# Reading an antibody interface with an excisionase family protein

The target was a bacterial excisionase family DNA binding protein: MRSAPKPASVTIAELAEQWGCSDKTVRRLISSGQLPAYRVGKRLIRILQEDADSFARRIPSAKVVA

The starting antibody Fv, numbered sequentially along each chain, was: VH: QVQLQQSGPRLVRPSQTLSLTCAISGDSVSSTDAAWSWIRQSPSRGLEWLGRTYYLPRWLNDYAVSVKSRITVNPDTSRNQFTLQLNSVTPEDTALYYCARQNFDDDSISHAFDYWGQGTLVTVSS VL: QSALTQPASVSGSPGQSITISCTGTSSDIRYYNYLSWYQQHPDKAPKVLLYEASKRPSGVSSRFSGSKSGNTASLTISGLQAEDQADYHCSSRASPTDTVFGGGTKLTVL

Predicted structure:
Amino acid sequence: MRSAPKPASVTIAELAEQWGCSDKTVRRLISSGQLPAYRVGKRLIRILQEDADSFARRIPSAKVVA
Amino acid sequence: QVQLQQSGPRLVRPSQTLSLTCAISGDSVSSTDAAWSWIRQSPSRGLEWLGRTYYLPRWLNDYAVSVKSRITVNPDTSRNQFTLQLNSVTPEDTALYYCARQNFDDDSISHAFDYWGQGTLVTVSS
Amino acid sequence: QSALTQPASVSGSPGQSITISCTGTSSDIRYYNYLSWYQQHPDKAPKVLLYEASKRPSGVSSRFSGSKSGNTASLTISGLQAEDQADYHCSSRASPTDTVFGGGTKLTVL
């Protein structure tokens, strides 16, 4: 976790940046049901920061997929 | 069309809490397509985003680091409005305060502040 | 992250084209599509001119155009008119939580 505060929610691109992984990785976790996400407008997807953090804690060796 | 109407006192004493209200017409404060922000403007600092509230299965907040310890932004769904509370003000908090809608819908004016209130000049003085 | 950098003032004559720059100090600004431009006349609230660096909202004249290269965005106003005299602000994401505005550019129409 960086020293800067995290937002309450993030987009797919923002979470990918935070985790150091590809957008595709985040999308796969959403489509597989492993990571909850919420639709905003027609195509925008947002992820609650608390859900992203909770997911990262559940994957010990792979949760920091840099 | 969306309109934002601001209200609140224009003079606040140092150490007190600055409180402003923004009433929304033409949209809902609980819309999932938008966030509701406060932005202030002063000659020395220009435009400065302070924080926002938005609904994404539940109410969320993001606050600028510079004011995070002193700021609260709350929705009021029954009155279709949102408020700013800024605690422990000093003369450096003297500014023109705006509320604004920040659009989240990527098929329109995405991530921009597309509707603004009329502005409220708040003076912090003893 | 620091504020976005804009020139303090620019000027031009009616009919000319002018460009206002907005330079960020963070690579995050370059990689995301959050850059927007606002026009502000005296004693008025800002009004959005461009979003996603180059897109125009409905009702904004095609005389306003934008581009982005590296960490610098540019607003170009062609066919300059007297009513274009105003302050111009850029805005983007400065950090995970913060939205930031540039210092503003005062445009004078001569």

Every structure and binding outcome described here was computed rather than measured.

## Heavy-chain CDR-H2 and its fellow loops

The first mutant combined heavy-chain Leu56 to Asp with light-chain Tyr32 to Phe, Tyr34 to Phe and Thr99 to Arg. Leu56 had rested against target Tyr38 and Arg46, and Tyr32 against target Ala13, Glu14 and Glu17. Tyr34 had hydrogen-bonded to target Glu14, while Thr99 had no regular partner.

The prediction flagged a large affinity loss, and the starting design remained the current lead. The mutant could not be placed reliably. Putting a charge against an aromatic ring and deleting a hydrogen-bonding hydroxyl were both plausible costs, but their effects could not be separated.

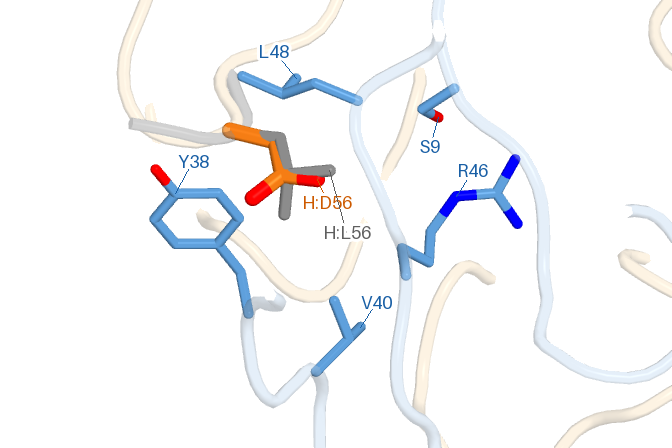
Heavy-chain Leu56 (gray) to Asp (orange), overlaid on the earlier pose, with target Tyr38, Arg46 and their neighbors in blue. Throughout, dashed lines are the polar contacts of just the one model drawn; only those that persist from model to model count as bonds in the text.

Next came heavy-chain Phe104 to Val and light-chain Pro96 to Thr. The CDR-H3 phenylalanine had lain against target Val40 and Arg46, and the CDR-L3 proline had grazed target Pro5 and Pro7.

Predicted binding was judged about equal to that of the current lead, which was kept. Val104 only brushed target Val40 and Leu44. Elsewhere, light-chain Ser27 gained a hydrogen bond to target Glu17, and heavy-chain Arg52 no longer sat near the like charge of target Arg46. These shifts may have offset the lost ring.

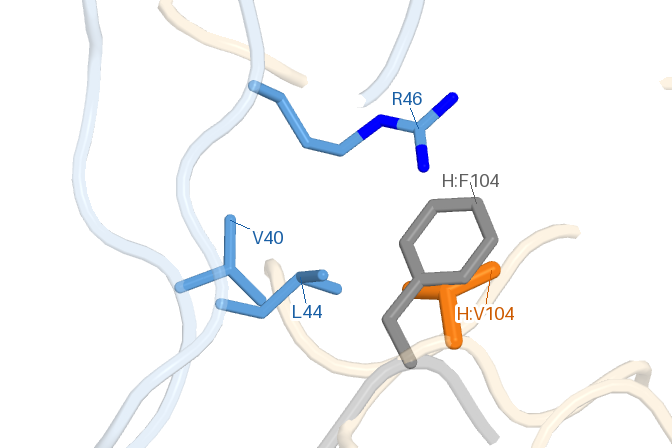
Heavy-chain Phe104 to Val, beside target Val40, Leu44 and Arg46.

Heavy-chain Leu60 to His was tried alone. This CDR-H2 leucine had nestled against target Ala8 and Leu48.

The computed effect on binding was strongly unfavorable, and the mutation was dropped. No trustworthy arrangement of the complex emerged. Both target partners offered only hydrocarbon side chains, so a flat, polar imidazole was probably a poor substitute for leucine.

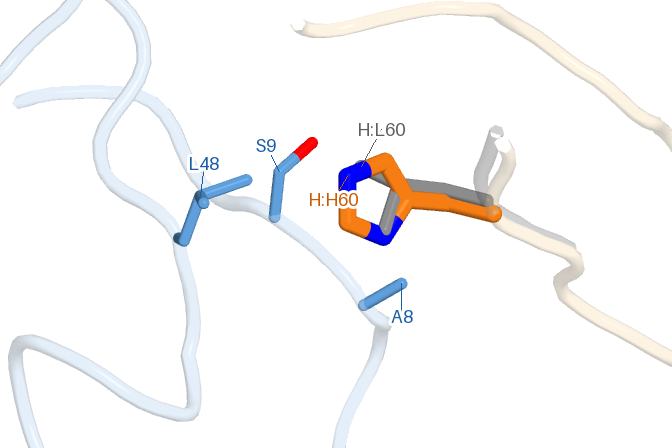
Heavy-chain Leu60 to His, beside target Ala8, Ser9 and Leu48.

Another mutant joined heavy-chain Pro57 to Phe and Arg58 to Tyr with light-chain Tyr32 to Lys and Tyr34 to Arg. Pro57 had touched target Tyr38 and Leu48, and Arg58 had formed a salt bridge with target Glu50. Both light-chain tyrosines had met the target helix at Glu14.

The modelled binding outlook was sharply negative, so the current lead stood. The complex was too uncertain to reveal new contacts. Crowding at position 57, the forfeited salt bridge or the missing light-chain rings could each have contributed.

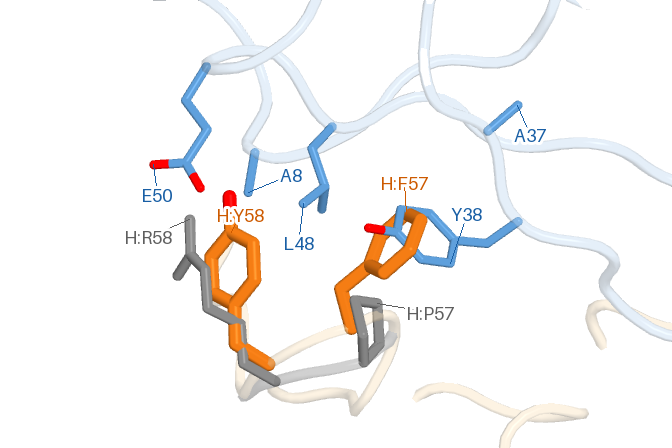
Heavy-chain Pro57 to Phe and Arg58 to Tyr, overlaid on the earlier pose near target Tyr38, Leu48 and Glu50.

## The target's N-terminal segment and strands

Heavy-chain Asp105 to Glu and Ile109 to Tyr came together with light-chain Pro96 to Asn and Asp98 to Leu. Asp105 had skimmed target Gly41 and Lys42, and Pro96 had skimmed target Pro5 and Pro7. Neither Ile109 nor Asp98 had a consistent partner.

The prediction flagged an affinity gain, and all four mutations entered the current lead. Leu98 now leaned on target Pro7 and Asn96 grazed target Ala4, while Glu105 and Tyr109 made no lasting contact. Light-chain Thr97 lost touch with target Lys6. Leucine against a nonpolar proline ring was an appealing explanation, although this mutant did not isolate it.

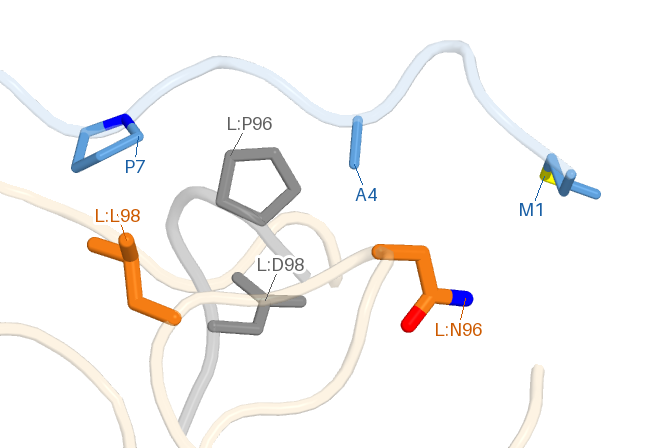
Light-chain Pro96 to Asn and Asp98 to Leu near target Met1, Ala4 and Pro7, with the old binder overlaid on the new pose.

Heavy-chain Asp33 to Leu was then paired with light-chain Thr97 to Glu. Asp33, in CDR-H1, had hydrogen-bonded to the backbone of target Gly41. Thr97 by now had no stable contact.

Against the current lead, predicted binding was judged better, and both mutations were carried forward. Leu33 settled against target Val40, while Glu97 just reached target Pro5. Covering valine with a hydrophobic side chain may have been worth more than a hydrogen bond that water could also supply, but the glutamate might have shared the credit.

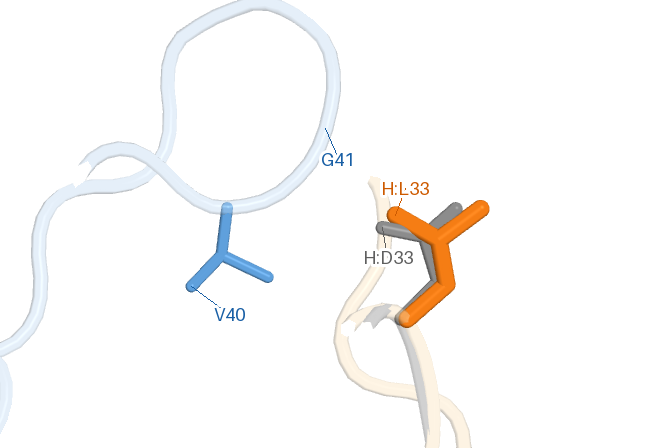
Heavy-chain Asp33 to Leu, beside target Val40 and Gly41.

Heavy-chain Pro57 to Ala changed only the residue that had sat against target Tyr38 and Leu48.

The computed effect on binding was favorable, and Ala57 joined the current lead. It kept the contact with target Tyr38, while heavy-chain Leu56 picked up target Leu48. Light-chain Leu98 also reached target Pro5, which heavy-chain Val65 released. Removing the rigid proline ring probably let neighboring side chains fit more closely, even though position 57 itself touched less.

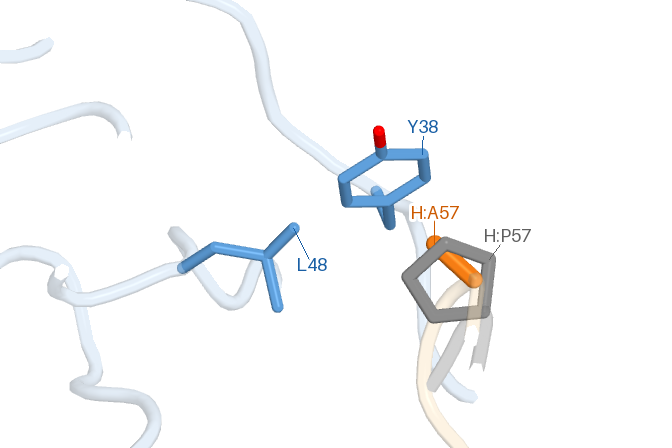
Heavy-chain Pro57 to Ala, beside target Tyr38 and Leu48.

## CDR-H3 and the light-chain loops

The next mutant carried heavy-chain Asp107 to Tyr and light-chain Asn96 to Phe. In the current lead, Asp107 had only grazed target Arg43 and Leu44, as Asn96 had target Pro5.

The modelled binding outlook was neutral, and neither mutation was kept. Both rings made the same faint contacts as their predecessors, suggesting that the extra bulk found no pocket to fill.

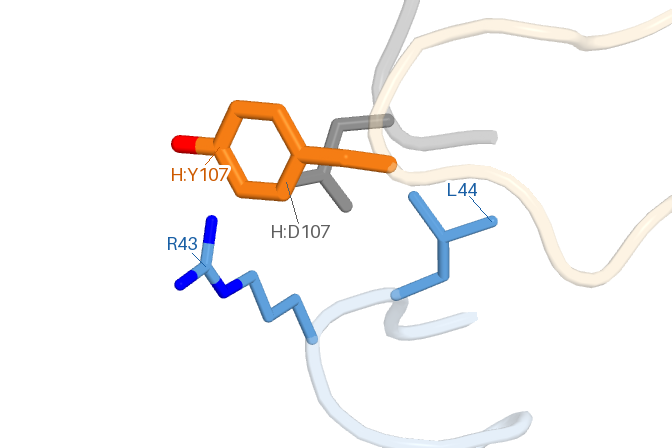
Heavy-chain Asp107 to Tyr, beside target Arg43 and Leu44.

Light-chain Arg30 to Lys exchanged one positive side chain for another in CDR-L1, where the arginine had lacked a regular partner.

The prediction flagged essentially no change in affinity, so Arg30 stayed. Lys30 lay against target Glu17 and formed a salt bridge with it, but light-chain Tyr31 lost its contact with that glutamate. One interaction may simply have replaced another.

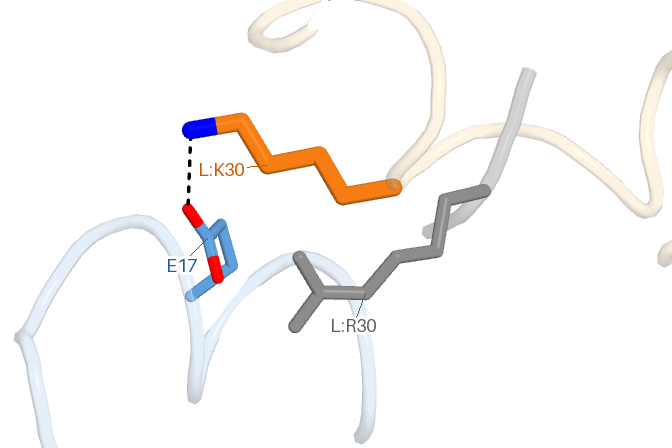
Light-chain Arg30 to Lys, beside target Glu17.

Heavy-chain His111 to Gln altered a CDR-H3 residue that had not consistently touched the target.

Predicted binding was judged equivalent, leaving the current lead unchanged. Glutamine found no partner either, which likely explained the indifference.

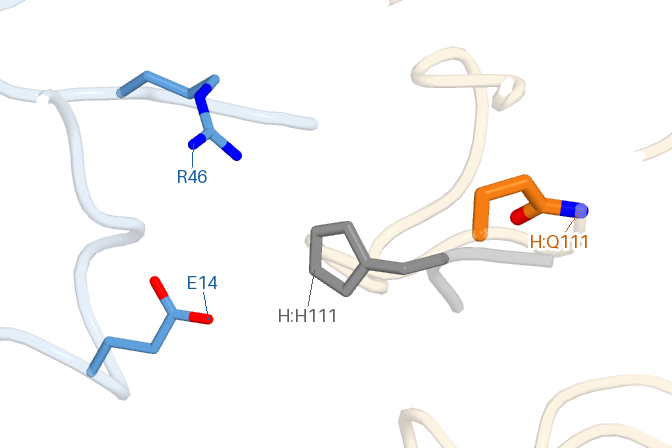
Heavy-chain His111 to Gln, shown with target Glu14 and Arg46.

## Around target Tyr38, Leu48 and Pro5

One mutant restored starting residues through heavy-chain Leu33 to Asp, Ala57 to Pro and Glu105 to Asp, plus light-chain Leu98 to Asp. Leu33 had contacted target Val40, Ala57 target Tyr38, and Leu98 target Pro5 and Pro7. Glu105 had no dependable partner.

The computed effect on binding was strongly unfavorable, and the current lead was retained. Asp33 regained its bond to target Gly41, Pro57 took target Leu48 back from heavy-chain Leu56, Asp105 brushed target Gly41 and Lys42, and Asp98 left the target prolines. Heavy-chain Leu56 and Phe104 picked up target Val40, and heavy-chain Val65 returned to target Pro5, apparently without compensating. This supported the value of the reverted residues as a group.

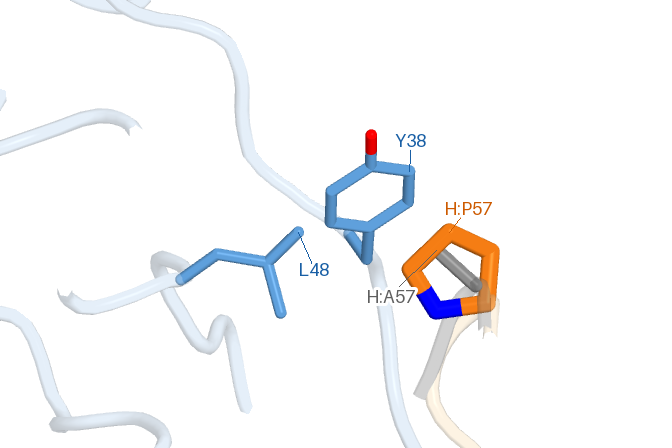
Heavy-chain Ala57 to Pro, beside target Tyr38 and Leu48.

Heavy-chain Leu56 to Asp and Arg58 to Glu were combined with light-chain Tyr31 to Phe and Tyr34 to Trp. Leu56 had touched target Tyr38, Arg46 and Leu48, and Arg58 had paired with target Glu50. Tyr31 had rested on target Glu17, and Tyr34 had hydrogen-bonded to target Glu14.

The modelled binding outlook was very poor by comparison, and the mutant was discarded. Its position on the target could not be established. Glu58 might have repelled target Glu50, and Asp56 again put charge into a largely nonpolar site, although the light-chain mutations could also have mattered.

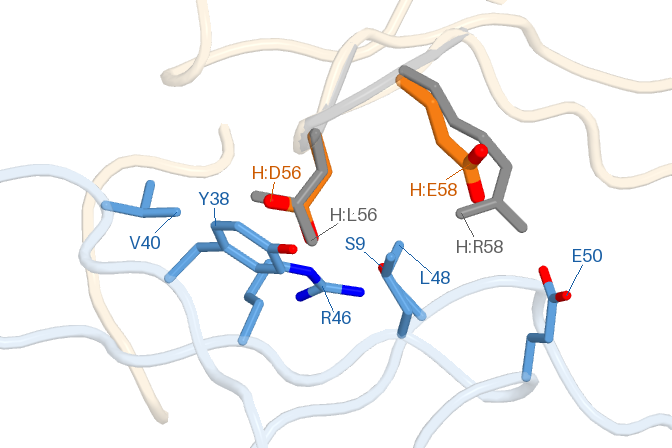
Heavy-chain Leu56 to Asp and Arg58 to Glu, overlaid on the earlier pose near target Tyr38, Arg46, Leu48 and Glu50.

Heavy-chain Leu60 to Ile accompanied heavy-chain Asp106 to Ser. Leu60 had spanned target Ala8 and Leu48, whereas Asp106 had only skimmed target Leu44.

The prediction flagged a large affinity loss, and neither mutation was adopted. Ile60 retained target Ala8 but missed Leu48, Ser106 kept the same faint contact, and light-chain Tyr31 lost target Glu17. Isoleucine branches closer to the backbone than leucine does. Alongside the histidine result, this suggested that position 60 needed shape as well as hydrophobicity, though Ser106 could not be excluded.

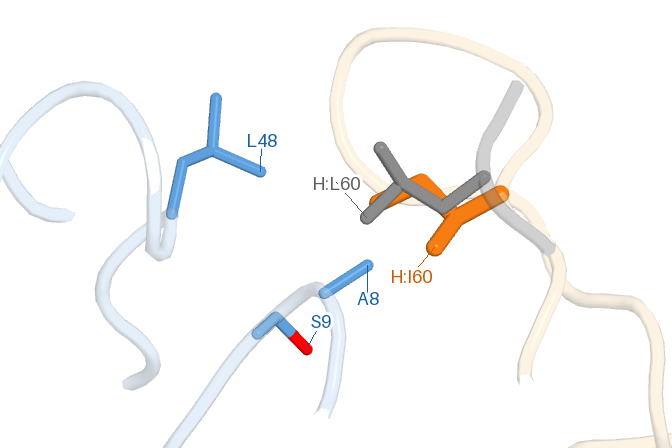
Heavy-chain Leu60 to Ile, beside target Ala8, Ser9 and Leu48.

Light-chain Ser95 to Ile enlarged a CDR-L3 residue that had lightly touched target Ser3, Ala4 and Pro5.

Predicted binding was judged comparable to that of the current lead, and serine stayed. Isoleucine brushed the same residues plus target Arg2, probably too loosely to bury much surface.

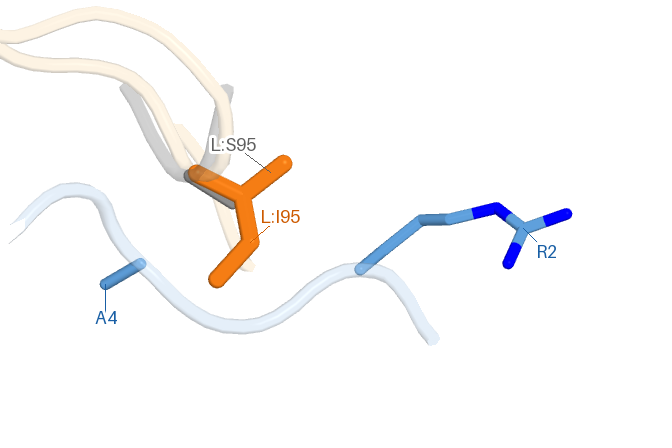
Light-chain Ser95 to Ile, beside target Arg2 and Ala4.

Heavy-chain Ala57 to Pro was also tried with light-chain Glu97 to Thr. Ala57 had sat against target Tyr38, and Glu97 had grazed target Pro5.

The computed effect on binding was unfavorable, so the current lead held. Pro57 contacted target Tyr38 and Leu48, and Thr97 had no firm partner. Heavy-chain Leu56 again lost target Leu48, heavy-chain Val65 regained target Pro5, and light-chain Tyr31 lost target Glu17. Since alanine alone had helped earlier, the returning proline was the likelier cause.

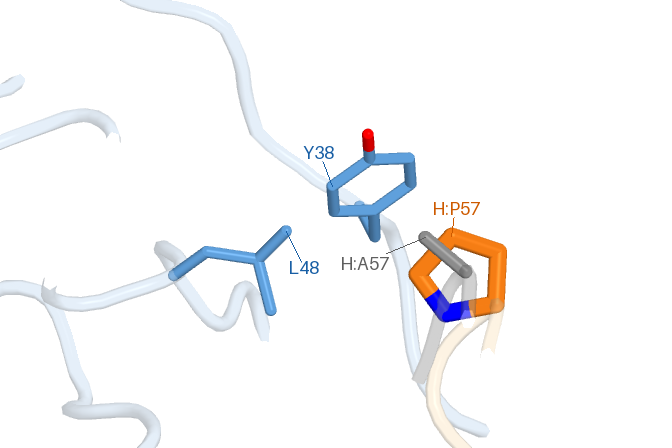
Heavy-chain Ala57 to Pro, shown with target Tyr38 and Leu48.

## The whole interface

The best design was the one produced by heavy-chain Pro57 to Ala. It also carried heavy-chain Asp33 to Leu, Asp105 to Glu and Ile109 to Tyr, and light-chain Pro96 to Asn, Thr97 to Glu and Asp98 to Leu. Its interface was confidently modelled, and its predicted binding far exceeded that of the starting design.

Its sequence was: VH: QVQLQQSGPRLVRPSQTLSLTCAISGDSVSSTLAAWSWIRQSPSRGLEWLGRTYYLARWLNDYAVSVKSRITVNPDTSRNQFTLQLNSVTPEDTALYYCARQNFEDDSYSHAFDYWGQGTLVTVSS VL: QSALTQPASVSGSPGQSITISCTGTSSDIRYYNYLSWYQQHPDKAPKVLLYEASKRPSGVSSRFSGSKSGNTASLTISGLQAEDQADYHCSSRASNELTVFGGGTKLTVL

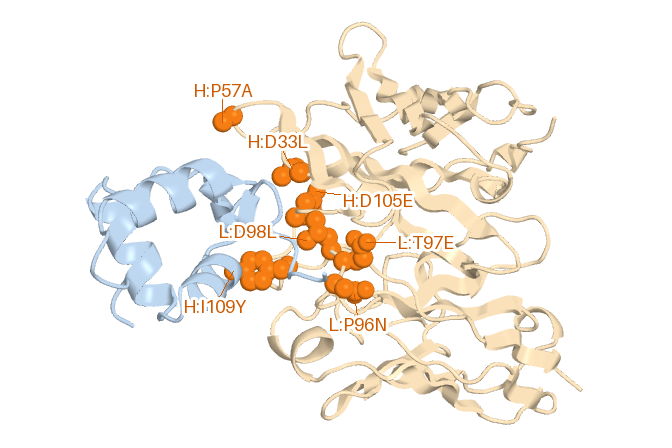
The final complex, with the target pale blue, the binder pale orange and side chains that differ from the start as orange spheres.

The predictions favored a closely fitted, nonpolar CDR-H2 against target Ala8, Tyr38 and Leu48. The clearest evidence supported leucine at heavy-chain 60 and alanine over proline at 57. Grouped mutations also pointed to leucines at heavy-chain 56, at heavy-chain 33 against target Val40, and at light-chain 98 against target Pro5 and Pro7. With the same caution, they favored keeping heavy-chain Arg58 opposite target Glu50 and the light-chain Tyr34 hydroxyl at target Glu14.

Extra bulk at loosely touching positions brought no predicted benefit. The predictions favored avoiding charged or polar side chains at the nonpolar contacts, and treating even a swap as mild as leucine to isoleucine at heavy-chain 60 as a risk.